A binder for this acetyltransferase from Clostridia faces a mixed surface, built largely from loops, where aromatic and aliphatic side chains lie among acidic ones. It has to cover the greasy groups while leaving the charged groups either water or a polar partner. The binder here is a nanobody.

Target sequence: MSLVIRKIEENDYKDVEILTREAFWNVYKPGCCEHLVVNNIHKDKKSIEDLELVALYDNKIIGHIVCTKGQVKGVDNETFITFGPLSIMPEFQGNGIGSKLISISLQKATRLGYSAVLITGDDNYYTRFGFEPASKYGIHMEGIPVEDEAPFFMVKVLKEGALDNINGYYVFDDCYNVSDDEVDEFDKEFTPKVKEVREGQLF

Starting nanobody: QVQLQESGGGLVQPGGSLRLSCAASGDISNIKIIGWYRQSPGKQRELVATILYIIGLSHVYSVKGRFTISRENAKNAWYLQMNSLKPEDTGVYYCHAFDIRRDESWGQGTQVTVSS

Structure prediction before any mutation:
Amino acid sequence: MSLVIRKIEENDYKDVEILTREAFWNVYKPGCCEHLVVNNIHKDKKSIEDLELVALYDNKIIGHIVCTKGQVKGVDNETFITFGPLSIMPEFQGNGIGSKLISISLQKATRLGYSAVLITGDDNYYTRFGFEPASKYGIHMEGIPVEDEAPFFMVKVLKEGALDNINGYYVFDDCYNVSDDEVDEFDKEFTPKVKEVREGQLF
Amino acid sequence: QVQLQESGGGLVQPGGSLRLSCAASGDISNIKIIGWYRQSPGKQRELVATILYIIGLSHVYSVKGRFTISRENAKNAWYLQMNSLKPEDTGVYYCHAFDIRRDESWGQGTQVTVSS
């Protein structure tokens, strides 16, 4: 048994797309879209490469995290980041690999001088990494009223004082917006899989 | 631009259930966020449940564990399932959409009344 976590390499790109497709397939919709997001992040050079990690078991990629830059409106700097997608091969989930990927990426982001990480997700999971509602710092998500706590929209401050005198709306990179038609065309490059309607899907 | 129409409100006894429907038309493929809000008498609108359609970052959030937002697969309708209703849940319930062009749309609202 050997688990290795390392920085992504260009030769990994197709394997991480396959991993992402496996990790998200039929989770939120019949099929998935997240592999196209990863492809676009790479193709459009949106990844913060020093923060993009893969986890390998027996020399096979079974985990992946990617980070992109976002922006607080009215703040002219590039020190706010988001991670996602985070993908773990289904048979390896629940073994703490995702937490290791997050922790290592956050440590690297701190060393590289980034100010803060902003994400959406399960607040019960992410508070262990020091995330808290972004609204406490006056940072809000467009489309959600500023008076709502919005505990699913969270921030981790990486640099002491970095959010002092900062408030406004956070905008995620547009790489996270893909269409069904684009995904259907892209998915033709992969081995066919069965799309299934499942209870609790969002799409 | 998206147009929204709520339905399914009504009078229900405490402990009962209702399922609200939000029918959408127009450029629905551009929706980034869809949510249910309620306005109780004398209060501001408040978020009840939301779905975030930011791929790779998607998230479902409900303020009350008794409420669940959902979508009928590939249909132009979203639902709010409200269970174990209490008198304090009384109010007008609005569907809201925010799209990729930063346009927002509100429905006209549907009244929910929880009383004996």

All structures and effects on binding come from computation, and none has been tested by experiment. Numbering runs sequentially along each chain, not by an antibody scheme. Replaced residues are the nanobody's, and the residues they contact are the target's. Each round modifies the baseline, the best design so far, which changes only when a variant outranks it.

Round 1 puts glycine in place of Ser29, a CDR1 residue with no steady contact, and threonine in place of Leu57, which in CDR2 lies against Phe172 and Tyr176 and hydrogen-bonds through its backbone to Thr120. Benchmarked against the starting design, the variant ranks higher for predicted binding, and both replacements carry forward. Gly29 only grazes Asp180, and Thr57 grazes Tyr28 and Thr120. However, the nanobody's Tyr53 gains packing with Tyr28 and a hydrogen bond to Glu34, so the benefit may come from CDR2 settling differently.

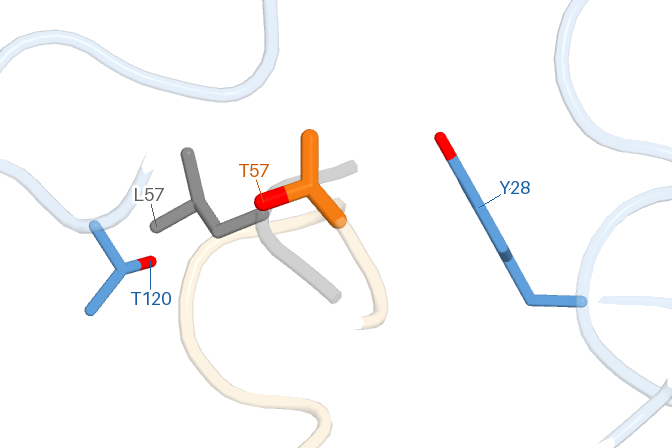
Threonine in place of Leu57 near target Tyr28 and Thr120, with the old binder laid onto the new pose, the old side chain gray, the new one orange and target residues blue. Throughout, dashed lines are the polar contacts of just the one model drawn; a bond that most other predictions lack is treated as absent in the text.

Round 2 tries proline in place of Ile33, which rests on Gly143 and Ile144 from CDR1. The computed verdict is strongly unfavorable. No reliable docking emerges, perhaps because proline restricts the backbone and removes its amide hydrogen.

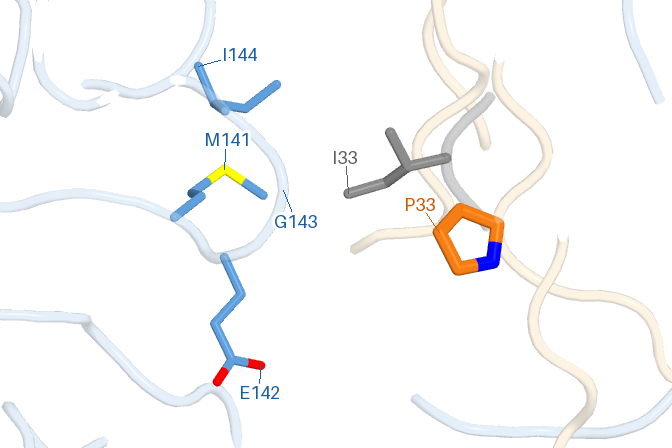
Proline in place of Ile33, with target Met141 through Ile144.

Round 3 combines proline in place of Gly29, near Asp180, with tyrosine in place of Leu52, which contacts Thr120, Met141 and Phe152 from CDR2. The pair appears detrimental to predicted binding. The nanobody docks differently, with Pro29 brushing Asn177 through Ser179, and Tyr52 meeting Ile144 and Phe152 and hydrogen-bonding to Asp148. Either the stiffer loop or the larger ring could be responsible.

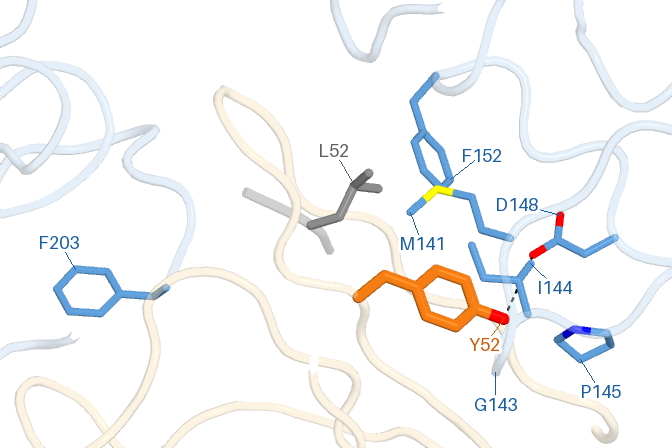
Tyrosine in place of Leu52, with target Met141, Ile144, Asp148 and Phe152.

Round 4 places phenylalanine at Arg102, a CDR3 residue that forms salt bridges with Glu142 and Asp174 and a hydrogen bond to the Phe172 backbone. Scored against the baseline, its modeled binding is judged about equivalent. Phe102 keeps only the packing against Glu142, while the nanobody's Tyr61 gains a hydrogen bond to Asp148. The salt bridges seem replaceable, possibly because forming them costs favorable contact with water.

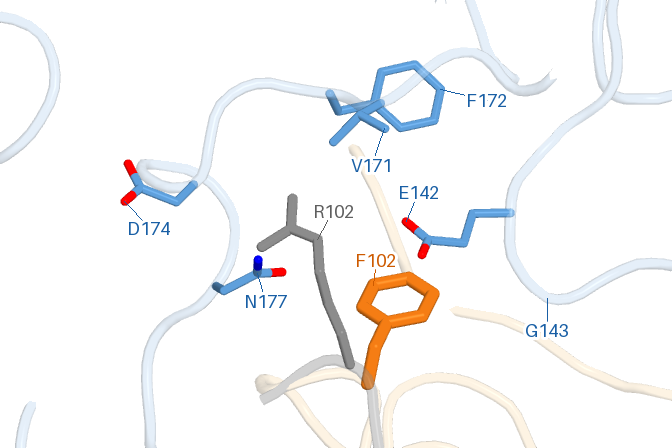
Phenylalanine in place of Arg102, with target Glu142, Phe172 and Asp174.

Round 5 introduces phenylalanine in place of Lys32, which skims Tyr176, Asn177 and Phe203, and leucine in place of Ile51, which lies against Leu202 and Phe203. Against the baseline, the variant ranks far lower for predicted binding. Phe32 reaches Phe203, but Leu51 retains only Leu202, and other CDR2 contacts loosen. The new aromatic contact apparently fails to compensate.

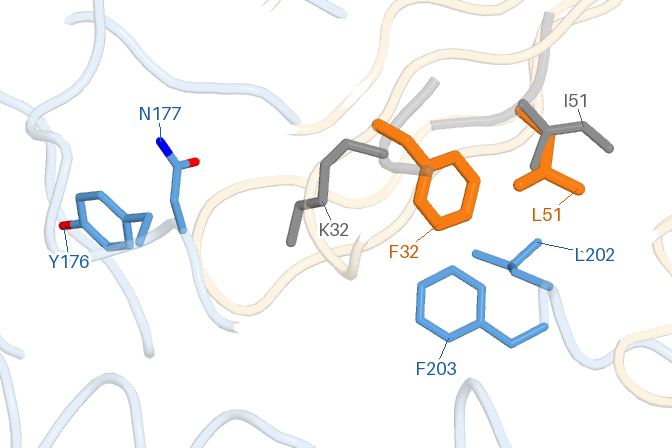
Leucine in place of Ile51 and phenylalanine in place of Lys32, with target Tyr176, Asn177, Leu202 and Phe203.

Round 6 tests serine in place of Thr57, which lightly touches Tyr28 and Thr120. Here the computed verdict is neutral. Ser57 sits against Tyr28, suggesting that threonine's methyl group contributes little.

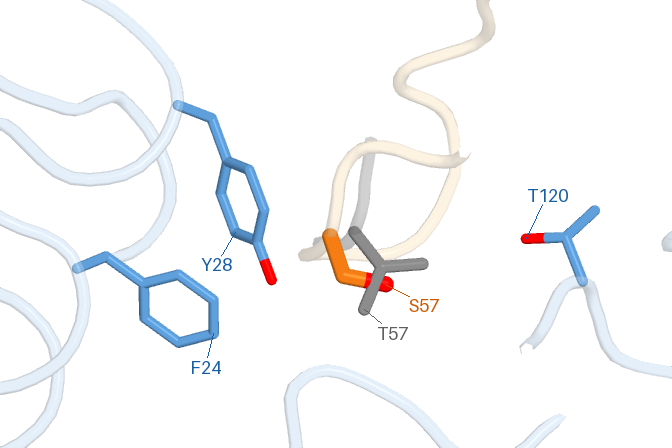
Serine in place of Thr57, with target Phe24, Tyr28 and Thr120.

Round 7 brings isoleucine in place of Lys32, near Asn177, phenylalanine in place of Thr50, which contacts Phe152, and aspartate in place of Tyr53. That tyrosine spans Tyr28, Lys29, Cys33, Glu34 and Phe203, hydrogen-bonding to Glu34. The combination appears severely detrimental to modeled binding. It yields no dependable pose, so crowding at position 50 and repulsion between the new aspartate and target Glu34 remain conjectures.

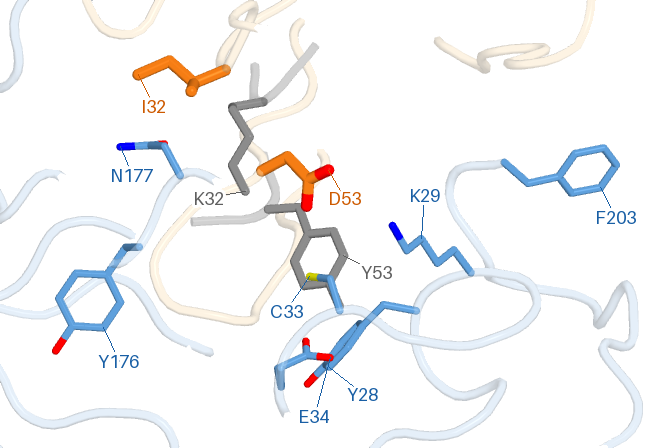
Aspartate in place of Tyr53 and isoleucine in place of Lys32, with target Tyr28, Glu34, Asn177 and Phe203.

Round 8 uses aspartate in place of Thr50 and histidine in place of Leu52, both of which contact Phe152, plus glutamine in place of Ser58, which rests on Tyr28. Compared with the baseline, its predicted binding is judged worse. Gln58 hydrogen-bonds to the backbone of Gly200 and Leu202, and His52 to Asp148. Yet Asp50 also lies near Asp148, and repulsion between these carboxylates may outweigh the gains.

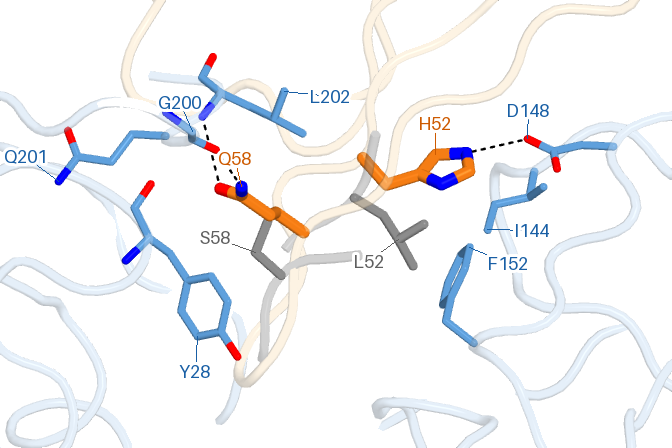
Histidine in place of Leu52 and glutamine in place of Ser58, with target Asp148, Phe152, Gly200 and Leu202.

Round 9 pairs histidine in place of Gly29, near Asp180, with tyrosine in place of Ser58, against Tyr28. The variant ranks far below the baseline for computed binding. His29 still only grazes Asp180, whereas Tyr58 adds packing with Leu202 and Phe203 and a hydrogen bond to the Gly200 backbone. The nanobody's Arg102 loses its bond to Phe172, but the contacts hardly explain so large a drop.

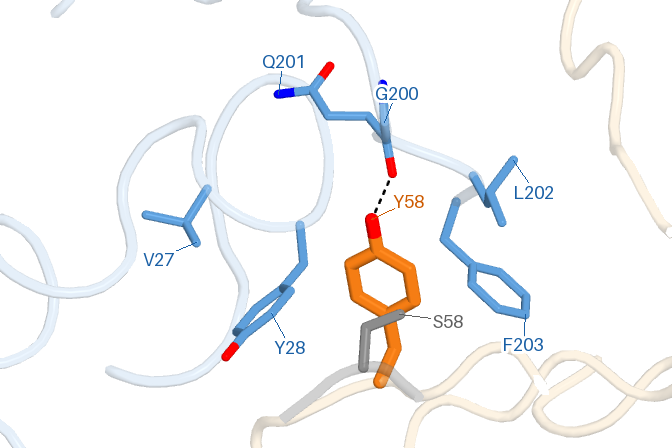
Tyrosine in place of Ser58, with target Tyr28, Gly200, Leu202 and Phe203.

Round 10 puts leucine in place of Ile33, beside Gly143 and Ile144, histidine in place of Leu52, beside Met141 and Phe152, and arginine in place of Ile55, which nestles among Thr82, Ile119, Phe172 and Tyr176. The predicted verdict is sharply unfavorable. The pose shifts, Leu33 loses Gly143, His52 keeps Met141 and Phe152, and Arg55 leaves the pocket to hydrogen-bond with Thr120. A largely nonpolar pocket plausibly excludes the charge, though the other replacements may contribute.

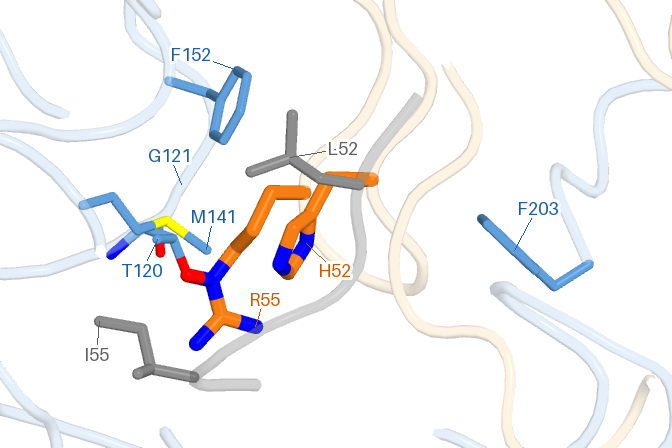
Arginine in place of Ile55 and histidine in place of Leu52, with the old binder laid onto the new pose, near target Thr120, Met141 and Phe152.

Round 11 installs asparagine in place of Tyr53, the partner of Glu34, and asparagine and glutamate in place of Thr57 and Ser58, respectively, both beside Tyr28. The set appears inconsequential for modeled binding. Asn53 retains only Phe203, while Asn57 hydrogen-bonds to the Thr120 backbone and Glu58 extends to Leu202 and Phe203. Gains may offset losses, or the tyrosine may be worth less than its broad contact suggests.

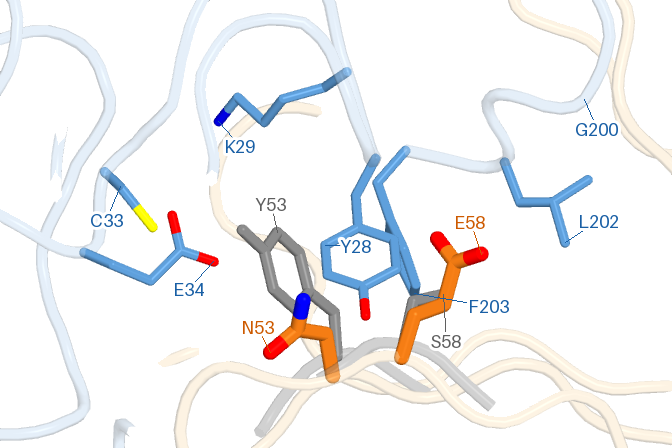
Asparagine in place of Tyr53 and glutamate in place of Ser58, with target Tyr28, Glu34, Leu202 and Phe203.

Round 12 tries isoleucine in place of Gly56, which skirts Phe24, Tyr28 and Glu34, and methionine in place of Ser58, on Tyr28. Set against the baseline, its predicted binding is judged much worse. Ile56 presses on Phe24, Glu34, Val37 and Pro85, and Met58 reaches Leu202 and Phe203. The added contact may represent crowding, or CDR2 may need a backbone shape that glycine adopts more easily.

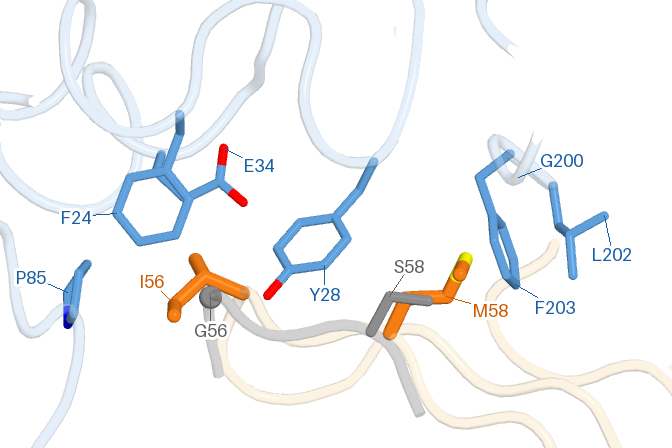
Isoleucine in place of Gly56 and methionine in place of Ser58, with target Phe24, Glu34, Pro85 and Leu202.

Round 13 tests methionine in place of Thr50, which lies against Phe152. This variant ranks far below the baseline for modeled binding. Met50 meets Ile144 instead, and the nanobody's Tyr53 and Ile55 each lose some packing. Since serine has yet to be considered and only this replacement stands alone, the cautious inference is that a long side chain fits poorly here and unsettles CDR2.

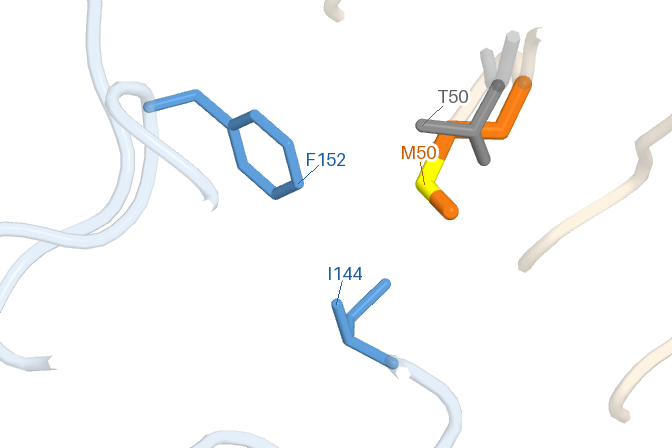
Methionine in place of Thr50, with target Ile144 and Phe152.

Round 14 combines leucine in place of Ile33, on Gly143 and Ile144, phenylalanine in place of Tyr53, which bonds to Glu34, and aspartate in place of Phe98, which covers Glu142 and Gly143 from CDR3. The computed verdict is heavily unfavorable. Leu33 makes only glancing contact, Phe53 keeps just Cys33 and Phe203, and Asp98 has no steady partner. Trading a ring for a carboxylate beside target Glu142 is a plausible, but not isolated, cause.

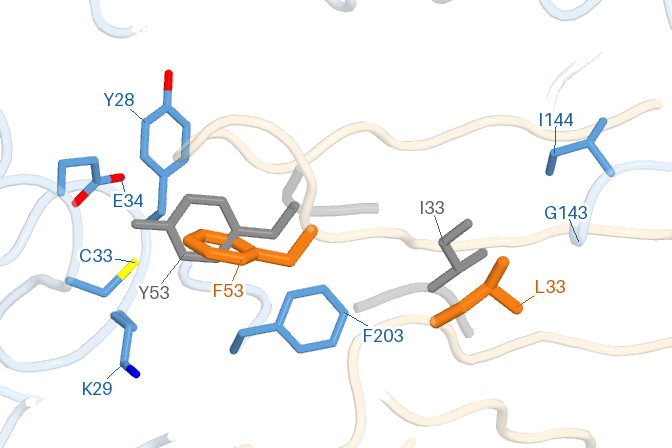
Phenylalanine in place of Tyr53 and leucine in place of Ile33, with target Cys33, Glu34, Ile144 and Phe203.

Round 15 puts isoleucine in place of Arg102, the partner of Glu142, Asp174 and Phe172. The replacement appears highly detrimental to predicted binding. Ile102 makes no lasting contact, and the nanobody's Ile100 loses its backbone hydrogen bond to Asn177. Because phenylalanine is tolerated here, reach toward Glu142 probably matters more than charge.

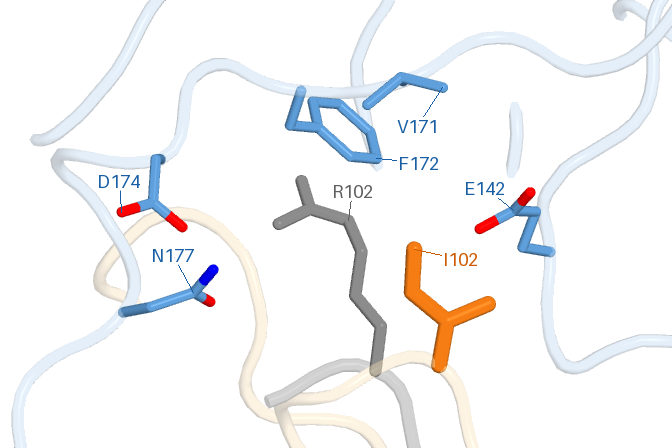
Isoleucine in place of Arg102, with target Glu142, Asp174 and Asn177.

Round 16 introduces serine in place of Thr50, on Phe152, threonine in place of Ile54, on Met141 and Phe172, and glutamate in place of Thr57, near Tyr28 and Thr120. Relative to the baseline, its computed binding is judged worse. Thr54 hydrogen-bonds to Thr120 and Glu57 to Tyr28, but Ser50 loses Phe152 and Thr54 loses Phe172. The polar gains seemingly do not repay the lost packing on these rings.

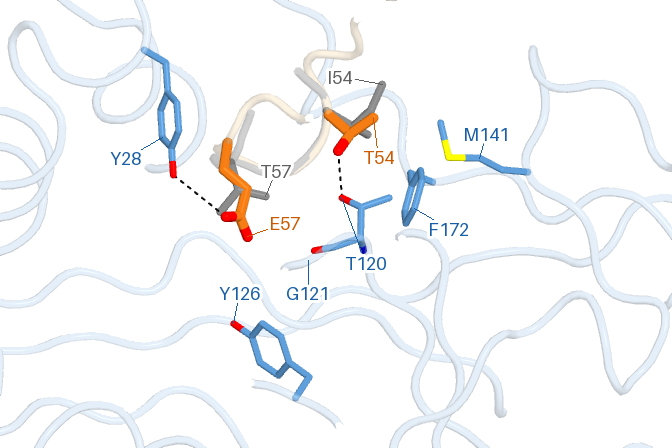
Threonine in place of Ile54 and glutamate in place of Thr57, with target Tyr28, Thr120, Met141 and Phe172.

Round 17 uses alanine in place of Leu52, on Thr120, Met141 and Phe152, glutamine in place of Ser58, on Tyr28, and tyrosine in place of Arg101, which has no steady contact. The variant ranks above the baseline for predicted binding, and all three carry forward. Ala52 keeps Phe152, and Tyr101 brushes Ser179. Gln58 lies across Tyr28, Leu202 and Phe203, hydrogen-bonding to the backbone of Gly200 and Leu202. Its amide seems suited to that backbone, but glutamine also features in the lower-ranked round 8, so the credit belongs to the combination.

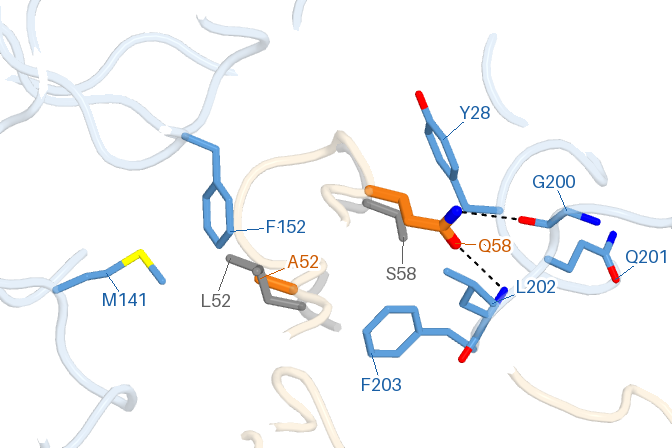
Glutamine in place of Ser58 and alanine in place of Leu52, with target Tyr28, Phe152, Gly200 and Leu202.

Round 18 tries leucine in place of Tyr53, which now contacts Tyr28, Lys29, Glu34 and Phe203 and hydrogen-bonds to Glu34. The computed verdict is favorable, and the replacement is kept. Leu53 sits against Tyr28 and Phe203, while the nanobody's Ile55 gains Thr120 and its Tyr37 gains Ile144. A compact nonpolar group may let the interface seat more snugly, even without the hydrogen bond.

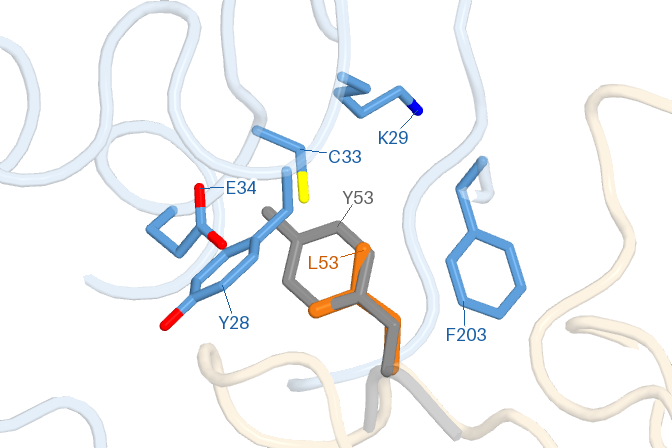
Leucine in place of Tyr53, with target Tyr28, Glu34 and Phe203.

This variant is the best overall, with a confidently modeled interface and predicted binding far above that of the start. It carries Gly29, Ala52, Leu53, Thr57, Gln58 and Tyr101.

Final nanobody: QVQLQESGGGLVQPGGSLRLSCAASGDIGNIKIIGWYRQSPGKQRELVATIALIIGTQHVYSVKGRFTISRENAKNAWYLQMNSLKPEDTGVYYCHAFDIYRDESWGQGTQVTVSS

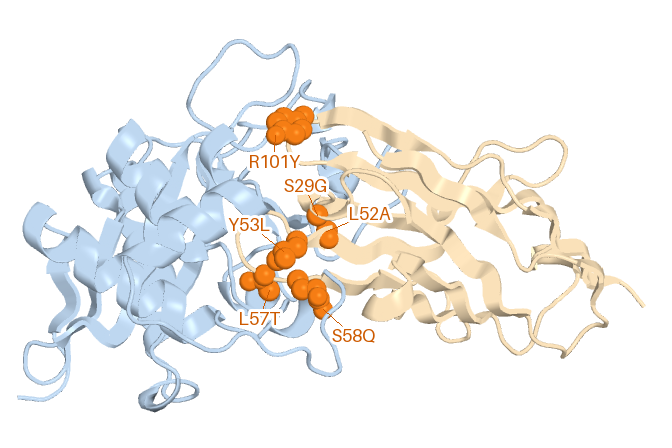
The final complex, with the target pale blue, the nanobody pale orange and side chains that differ from the start as orange spheres.

For this target, the predictions favor an interface centered on a compact, largely nonpolar CDR2. Nanobody Ile54 and Ile55 cover target Phe172, with Ile55 also reaching Ile119 and Tyr176. The small Thr50 and Ala52 meet Phe152, supported by His59 and Tyr61 of the nanobody. Ile51, Leu53 and Gln58 gather around the target's C-terminal Leu202 and Phe203, where the glutamine offers hydrogen bonds to the backbone. Outside CDR2, the favored design keeps Ile33 and Phe98 against target Gly143, and a side chain at position 102 that can reach Glu142.

The predictions disfavor proline at nanobody position 33, methionine at 50 and isoleucine at 102. Less certainly, since these changes come in groups, they argue against rings at 52, bulk at 56, charge in the pocket around 55, and carboxylates facing target Glu34, Glu142 or Asp148. They tend to reward a side chain that preserves its neighbors' packing over one that merely adds contacts.